The target is a YbaK/prolyl-tRNA synthetase associated region from Desulfurococcaceae.

Target sequence: MSRRGTPERVRGLLEEKGVWYRFYEFPEHTATVEAAVKQVGADPGRIIKTLILIDDEGNYVAAIIPGNKRLSLEKLSRIIGKKLRLARAREVEKATGYPVGAVPPVGHGLKTYVDREVLNVETVIGGGGSTHSLLEMRTKDLLALIQPTVSDIAE

Starting minibinder: MELSPDMEKLIEEVAKSAAEKLKDVKDPEAIALKAFDSIMMYSTSLSPAELKEFIEEDPEDMAIFNKLKELIKELKQ

Every structure and every effect on binding described here is computed, not measured.

## Trial 1: M40Q, S43F and T44S

What happens when the binder takes M40Q, S43F and T44S together?

Result: It is predicted to bind far more weakly than the starting design, our first incumbent. Originally, binder Met40 packs against target Arg88, Ala89 and Val100. In the following loop, Ser43 hydrogen-bonds to target Lys49 and Leu71, and Thr44 rests on target Leu73 and Leu86. The variant has no reliable pose, so we cannot tell which edit disrupts this arrangement.

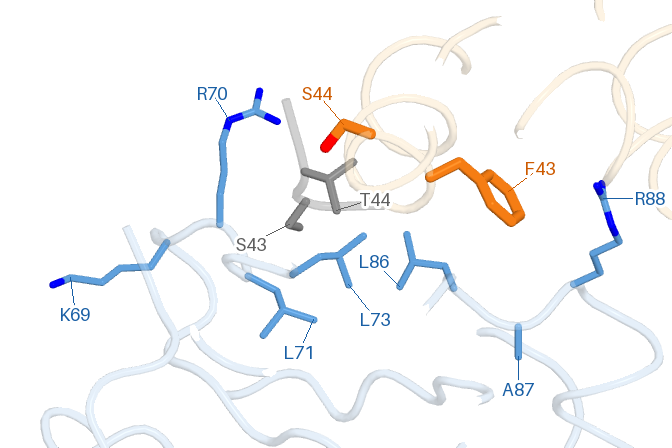
S43F and T44S, overlaid on the earlier pose near target Arg70, Leu71 and Leu86, with old side chains gray, new ones orange and target residues blue. Each close-up shows one of several predicted models, with close polar atoms joined by dashes; the discussion ignores those that don't recur across predictions.

## Trial 2: I39V, E60R and D61N

How does the binder fare with I39V in helix 2, plus E60R and D61N in helix 4?

Result: It is a much poorer predicted binder, again without a trustworthy pose. In the incumbent, Ile39 and Glu60 only graze the target, whereas Asp61 forms a salt bridge with target Arg88. Removing that negative charge is a plausible cause, though the edits are not separated.

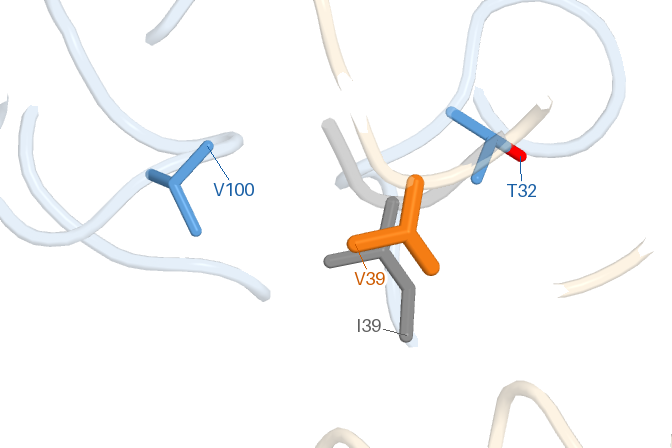
I39V, overlaid on the earlier pose near target Thr32 and Val100.

## Trial 3: K21R

Does K21R, in helix 1, make a difference?

Result: The variant is predicted to bind more tightly and becomes the incumbent. Binder Lys21 forms a salt bridge with target Glu34, while Arg21 simply packs against it. Elsewhere, binder Ser17 gains a hydrogen bond to target His29 and binder Glu60 a salt bridge to target Arg90, although Leu10 loses some packing. The benefit may come from this wider adjustment.

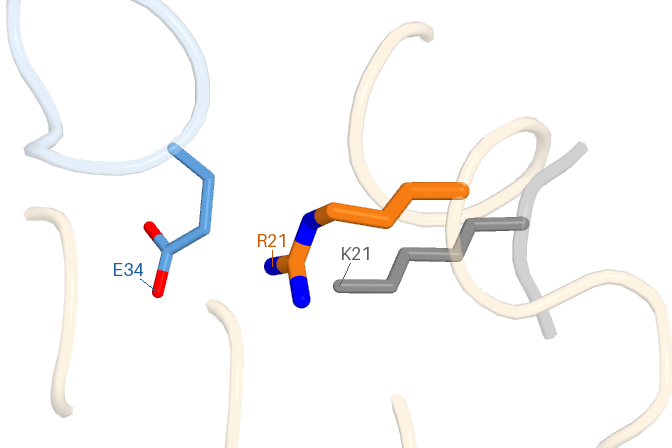
K21R beside target Glu34.

## Trial 4: I39L, Y42F and D58G

What comes of combining I39L in helix 2 with the loop edits Y42F and D58G?

Result: This is a better predicted binder, and all three edits carry forward. Binder Leu39 packs against target Val100, which isoleucine only brushed. Phe42 keeps tyrosine's contact with target Leu86, a greasy neighbor that has no use for a hydroxyl. Gly58 gives up a salt bridge to target Arg90, but binder Glu60 now hydrogen-bonds to that residue's backbone. Improved hydrophobic fit may contribute, though no edit can be credited individually.

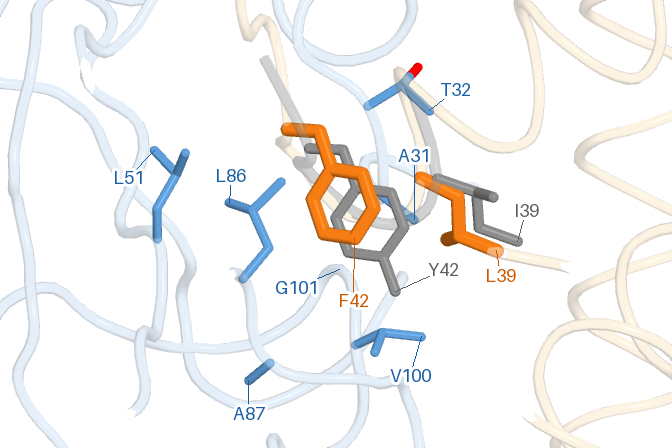
Y42F and I39L near target Leu51, Leu86 and Val100.

## Trial 5: S17N

What does S17N do in helix 1?

Result: Predicted binding is weaker, so Ser17 stays. Both side chains hydrogen-bond to target His29. With asparagine, binder Leu10 and Glu13 also gain contacts there, while binder Met41 loses its packing on target Leu51. The larger residue may shift how the binder sits, but the contacts offer no clear explanation.

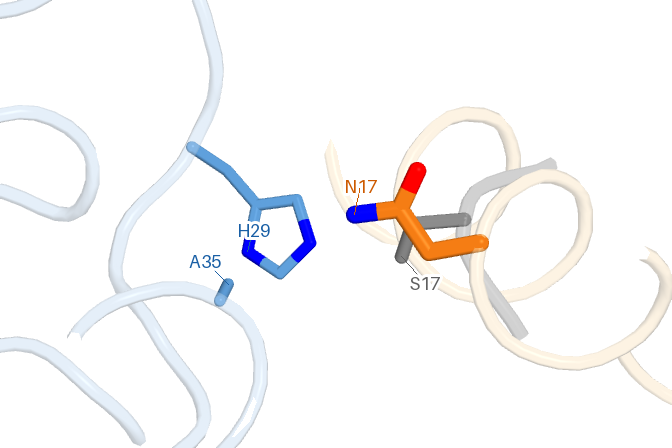
S17N near target His29 and Ala35.

## Trial 6: D61A

How does the binder respond to D61A?

Result: It is predicted to bind far more weakly, and the incumbent stands. Binder Asp61 packs against target Arg88, forms a salt bridge with it and hydrogen-bonds to the backbone of target Ala89. Alanine's methyl group can make neither polar interaction, and no dependable pose emerges. This single edit suggests that Asp61 is an anchor, and strengthens the suspicion about D61N in trial 2.

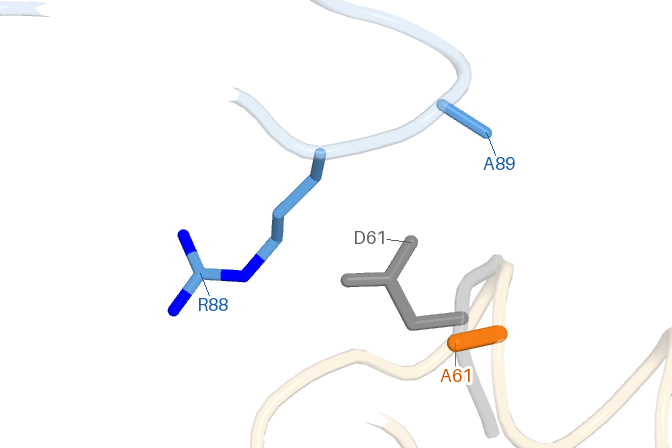
D61A beside target Arg88 and Ala89.

## Trial 7: T44G

What if T44G removes a side chain from the loop after helix 2?

Result: The edit gives a better predicted binder and a new incumbent. By this stage, binder Thr44 makes only glancing contact with target Arg70, whereas Gly44 hydrogen-bonds to it through the backbone. Glycine's flexibility may let the loop settle more comfortably. Threonine makes such a bond in the starting design, however, so the bond itself does not require glycine.

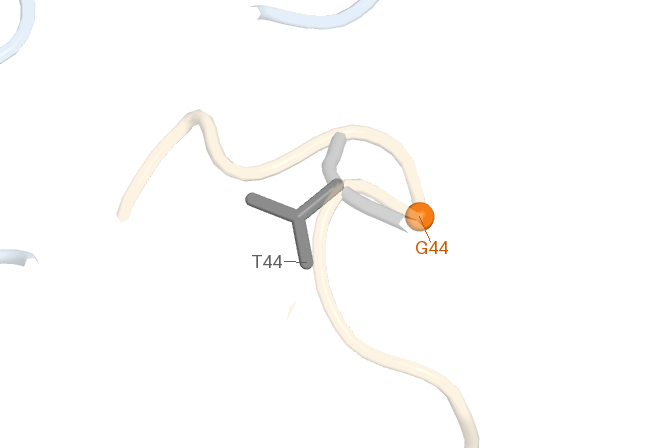
T44G, with the old binder overlaid on the new pose and no target residue close enough to be drawn.

## Trial 8: L46F

Does L46F, farther along that loop, change anything?

Result: Predicted binding is about the same, and Leu46 stays. Either hydrophobic side chain packs against target Leu86. With phenylalanine, binder Phe54 loses its own contact with Leu86 and a few other contacts shift, so the extra bulk seems to rearrange the packing without improving it.

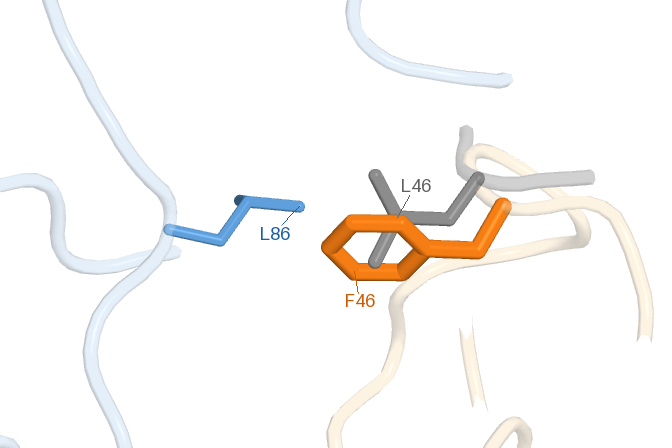
L46F beside target Leu86.

## Trial 9: R21E, M40G and G44T

What is the combined effect of R21E, M40G and G44T?

Result: The variant is a far poorer predicted binder than the incumbent. Binder Glu21 puts a negative charge near target Glu34. Gly40 abandons methionine's packing on target Arg88, Ala89 and Val100, and neighboring Met41 loses its usual partners. Thr44 keeps the backbone bond to target Arg70 and adds packing, but reverses a favorable edit. Repulsion, lost packing and a stiffer loop could all contribute.

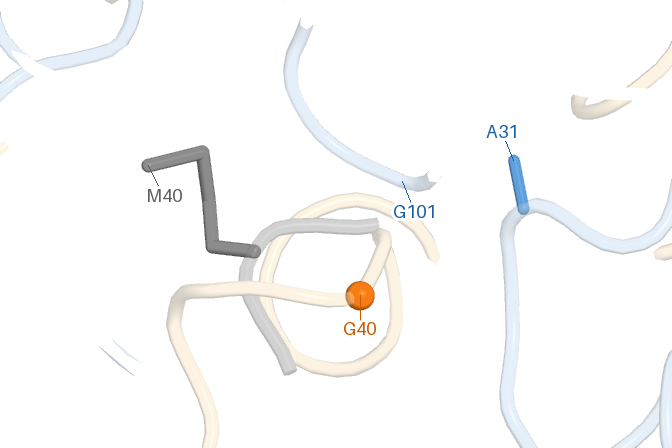
M40G near target Ala31 and Gly101, with the old binder overlaid on the new pose.

## Trial 10: E60M

How does E60M fare in helix 4?

Result: There is little change in predicted binding, so the edit is left behind. Binder Glu60 hydrogen-bonds to the backbone of target Arg90, while Met60 packs against Ala89 and Arg90, perhaps an even trade. The salt bridge from binder Asp61 to target Arg88 also disappears, suggesting that this bridge alone does not explain Asp61's importance.

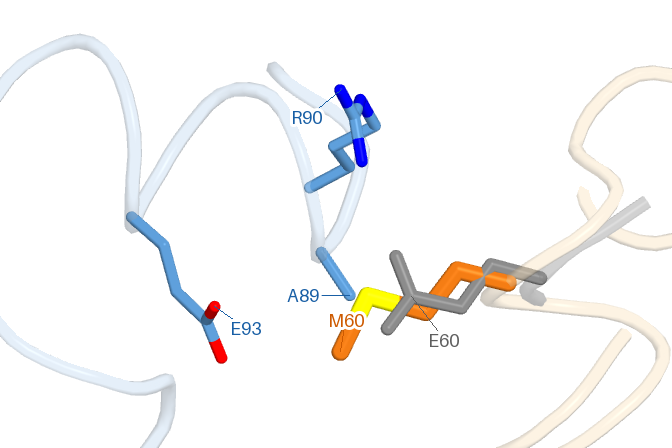
E60M near target Ala89, Arg90 and Glu93.

## Trial 11: S43D, S45Y and E57D

What follows from the loop edits S43D and S45Y, together with E57D in helix 3?

Result: Predicted binding stays roughly level, and the incumbent remains. Binder Asp43 turns serine's hydrogen bond to target Lys49 into a salt bridge, but also sits near the like-charged target Glu34. Tyr45 trades a hydrogen bond to the target's Leu71 backbone for packing on Arg70, Leu73 and Leu86. The shorter Asp57 loses the salt bridge to target Arg88. Gains and losses may cancel.

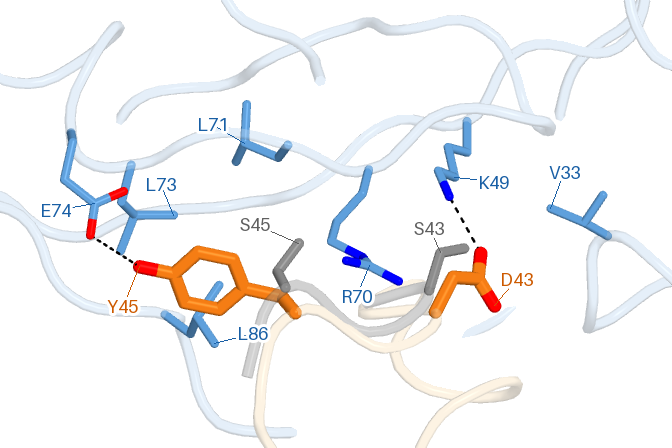
S43D and S45Y near target Lys49, Arg70, Leu73 and Leu86.

## Trial 12: M41Y, S43G and S45Q

What about M41Y, S43G and S45Q, all in the same loop?

Result: This is neither a better nor a poorer predicted binder, and the edits are dropped. Binder Tyr41 keeps methionine's contacts with target Thr32, Lys49 and Leu51, and adds Val33. Gly43 loses the hydrogen bond to target Lys49 but makes a backbone bond to Arg70. Gln45 retains the bond to the target's Leu71 backbone and adds packing on Arg70 and Leu73. These positions appear adaptable, at least in combination.

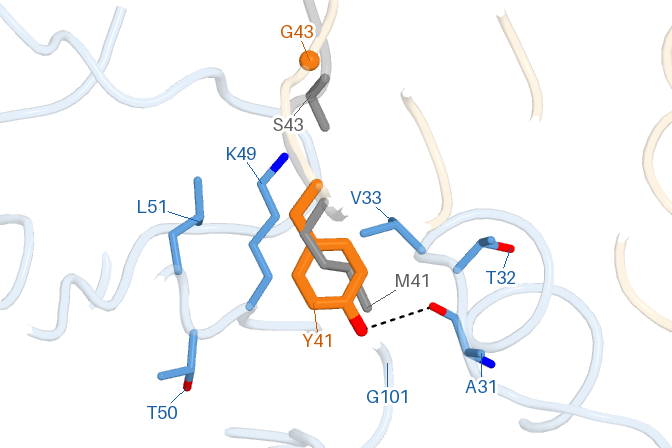
M41Y and S43G near target Thr32, Val33, Lys49 and Leu51.

## Trial 13: F42G

What does the loop edit F42G do?

Result: The binder is predicted to bind more weakly, so Phe42 is kept. Its ring packs against target Leu86, a contact glycine cannot supply. Binder Met41 and Ser43 also lose packing, on target Thr32 and Arg70 respectively. The ring probably both covers a hydrophobic surface and steadies its neighbors.

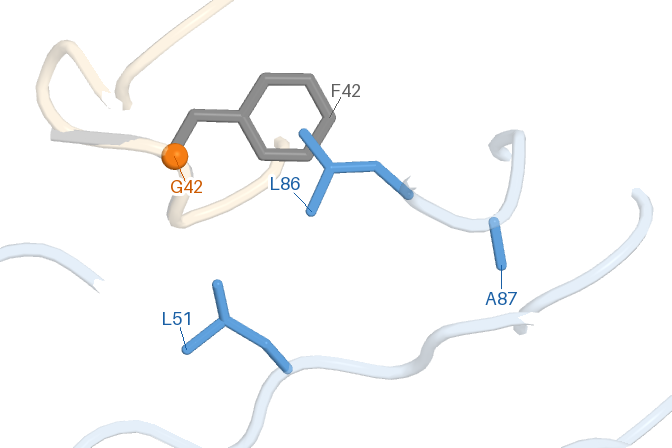
F42G near target Leu51, Leu86 and Ala87.

## Trial 14: E20Y

Does E20Y, in helix 1, matter?

Result: Predicted binding is essentially unchanged, and Glu20 stays. Neither glutamate nor tyrosine makes lasting contact with the target, which probably explains why such different chemistry has so little effect.

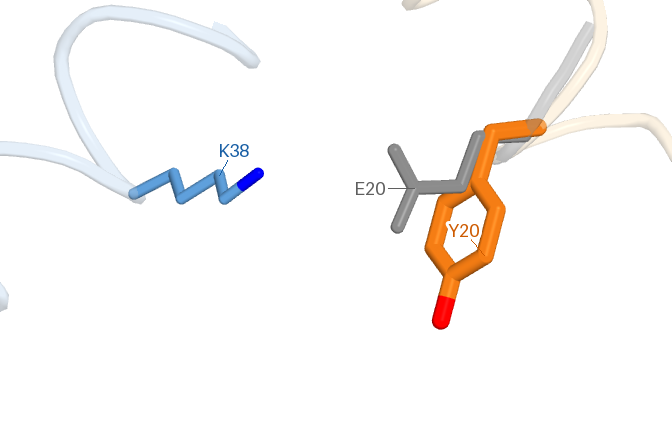
E20Y near target Lys38.

## Trial 15: F54D

How does the binder take F54D in helix 3?

Result: It becomes a poorer predicted binder, and the edit is discarded. Binder Phe54 packs against target Leu86 and Arg88, and hydrogen-bonds to Arg88 through its backbone. Asp54 hardly reaches Arg88, and binder Asp61 loses its salt bridge there too. An acid might seem a natural partner for arginine, but this position appears to need a broad hydrophobic surface.

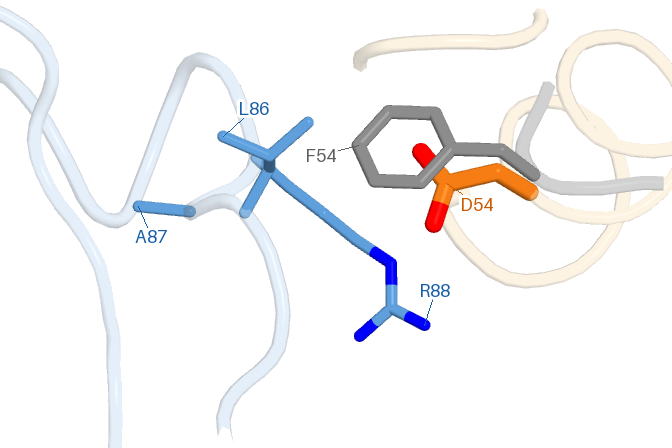
F54D near target Leu86, Ala87 and Arg88.

## Trial 16: E13Q, F42L and G44R

What happens with E13Q in helix 1, plus F42L and G44R in the loop?

Result: The variant is predicted to bind much more weakly, leaving the incumbent in place. Binder Glu13 packs against target His29 and hydrogen-bonds to His132, whereas Gln13 rests on target Glu28 instead. Binder Ser17 and Arg21 lose their contacts too. Leu42 still meets target Leu86, but Arg44 loses the backbone bond to target Arg70 and brings a like charge toward it. Both helix 1 and the loop seem disturbed, and no single edit can be blamed.

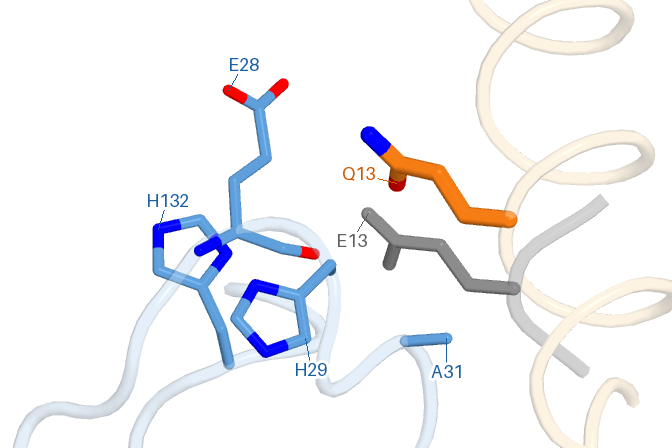
E13Q near target Glu28, His29 and His132.

## Trial 17: E60R

What does E60R do on its own?

Result: Predicted binding is much as before, so Glu60 stays. Binder Arg60 still packs against target Arg90, exchanging the hydrogen bond to its backbone for a salt bridge with target Glu93. As with Met60, binder Asp61 loses its bridge to target Arg88 at no evident net cost. This tolerance points further toward D61N in trial 2, although that trial used an earlier incumbent.

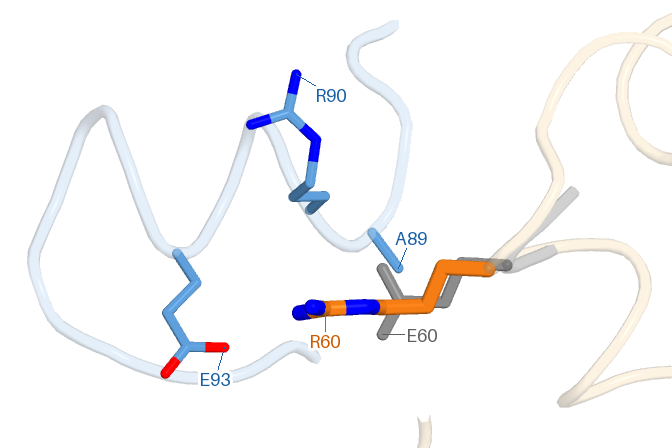
E60R near target Ala89, Arg90 and Glu93.

## The overall best design

The design from trial 7 finishes on top, carrying K21R, I39L, Y42F, T44G and D58G. It is predicted to bind far more tightly than the starting design, with a confidently modelled interface.

Final sequence: MELSPDMEKLIEEVAKSAAERLKDVKDPEAIALKAFDSLMMFSGSLSPAELKEFIEEGPEDMAIFNKLKELIKELKQ

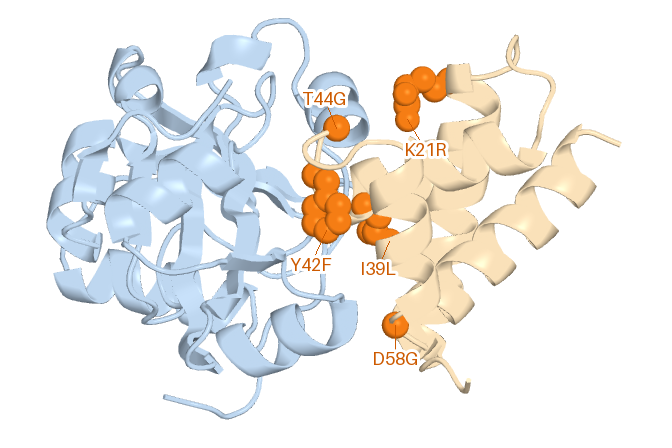
The whole final complex, with the target pale blue, the binder pale orange and side chains that differ from the start as orange spheres.

## What this target wants from a binder

The predictions favor hydrophobic cover for target Leu86 and Val100, with polar anchoring around target Arg88 and Ala89. The clearest single-edit evidence supports aspartate at binder position 61 and large hydrophobic rings at 42 and 54. Leu39 and Met40 cover target Val100, though both are tested only in combinations.

In the binder's loop, the predictions favor glycine at 44, with its backbone bonded to target Arg70. Along helix 1, they prefer serine to asparagine at 17, facing target His29, and arginine to lysine at 21, facing target Glu34. Binder Glu13, which bonds to target His132, also looks worth keeping.

Binder positions 20, 46 and 60 tolerate the alternatives tried, as do 41, 43, 45 and 57 in certain combinations, but extra contacts there bring no net predicted gain. The predictions argue against stripping the side chains at 42 or 61, or putting aspartate at 54. Less certainly, they discourage losing Met40, placing an acid at 21 or putting arginine at 44.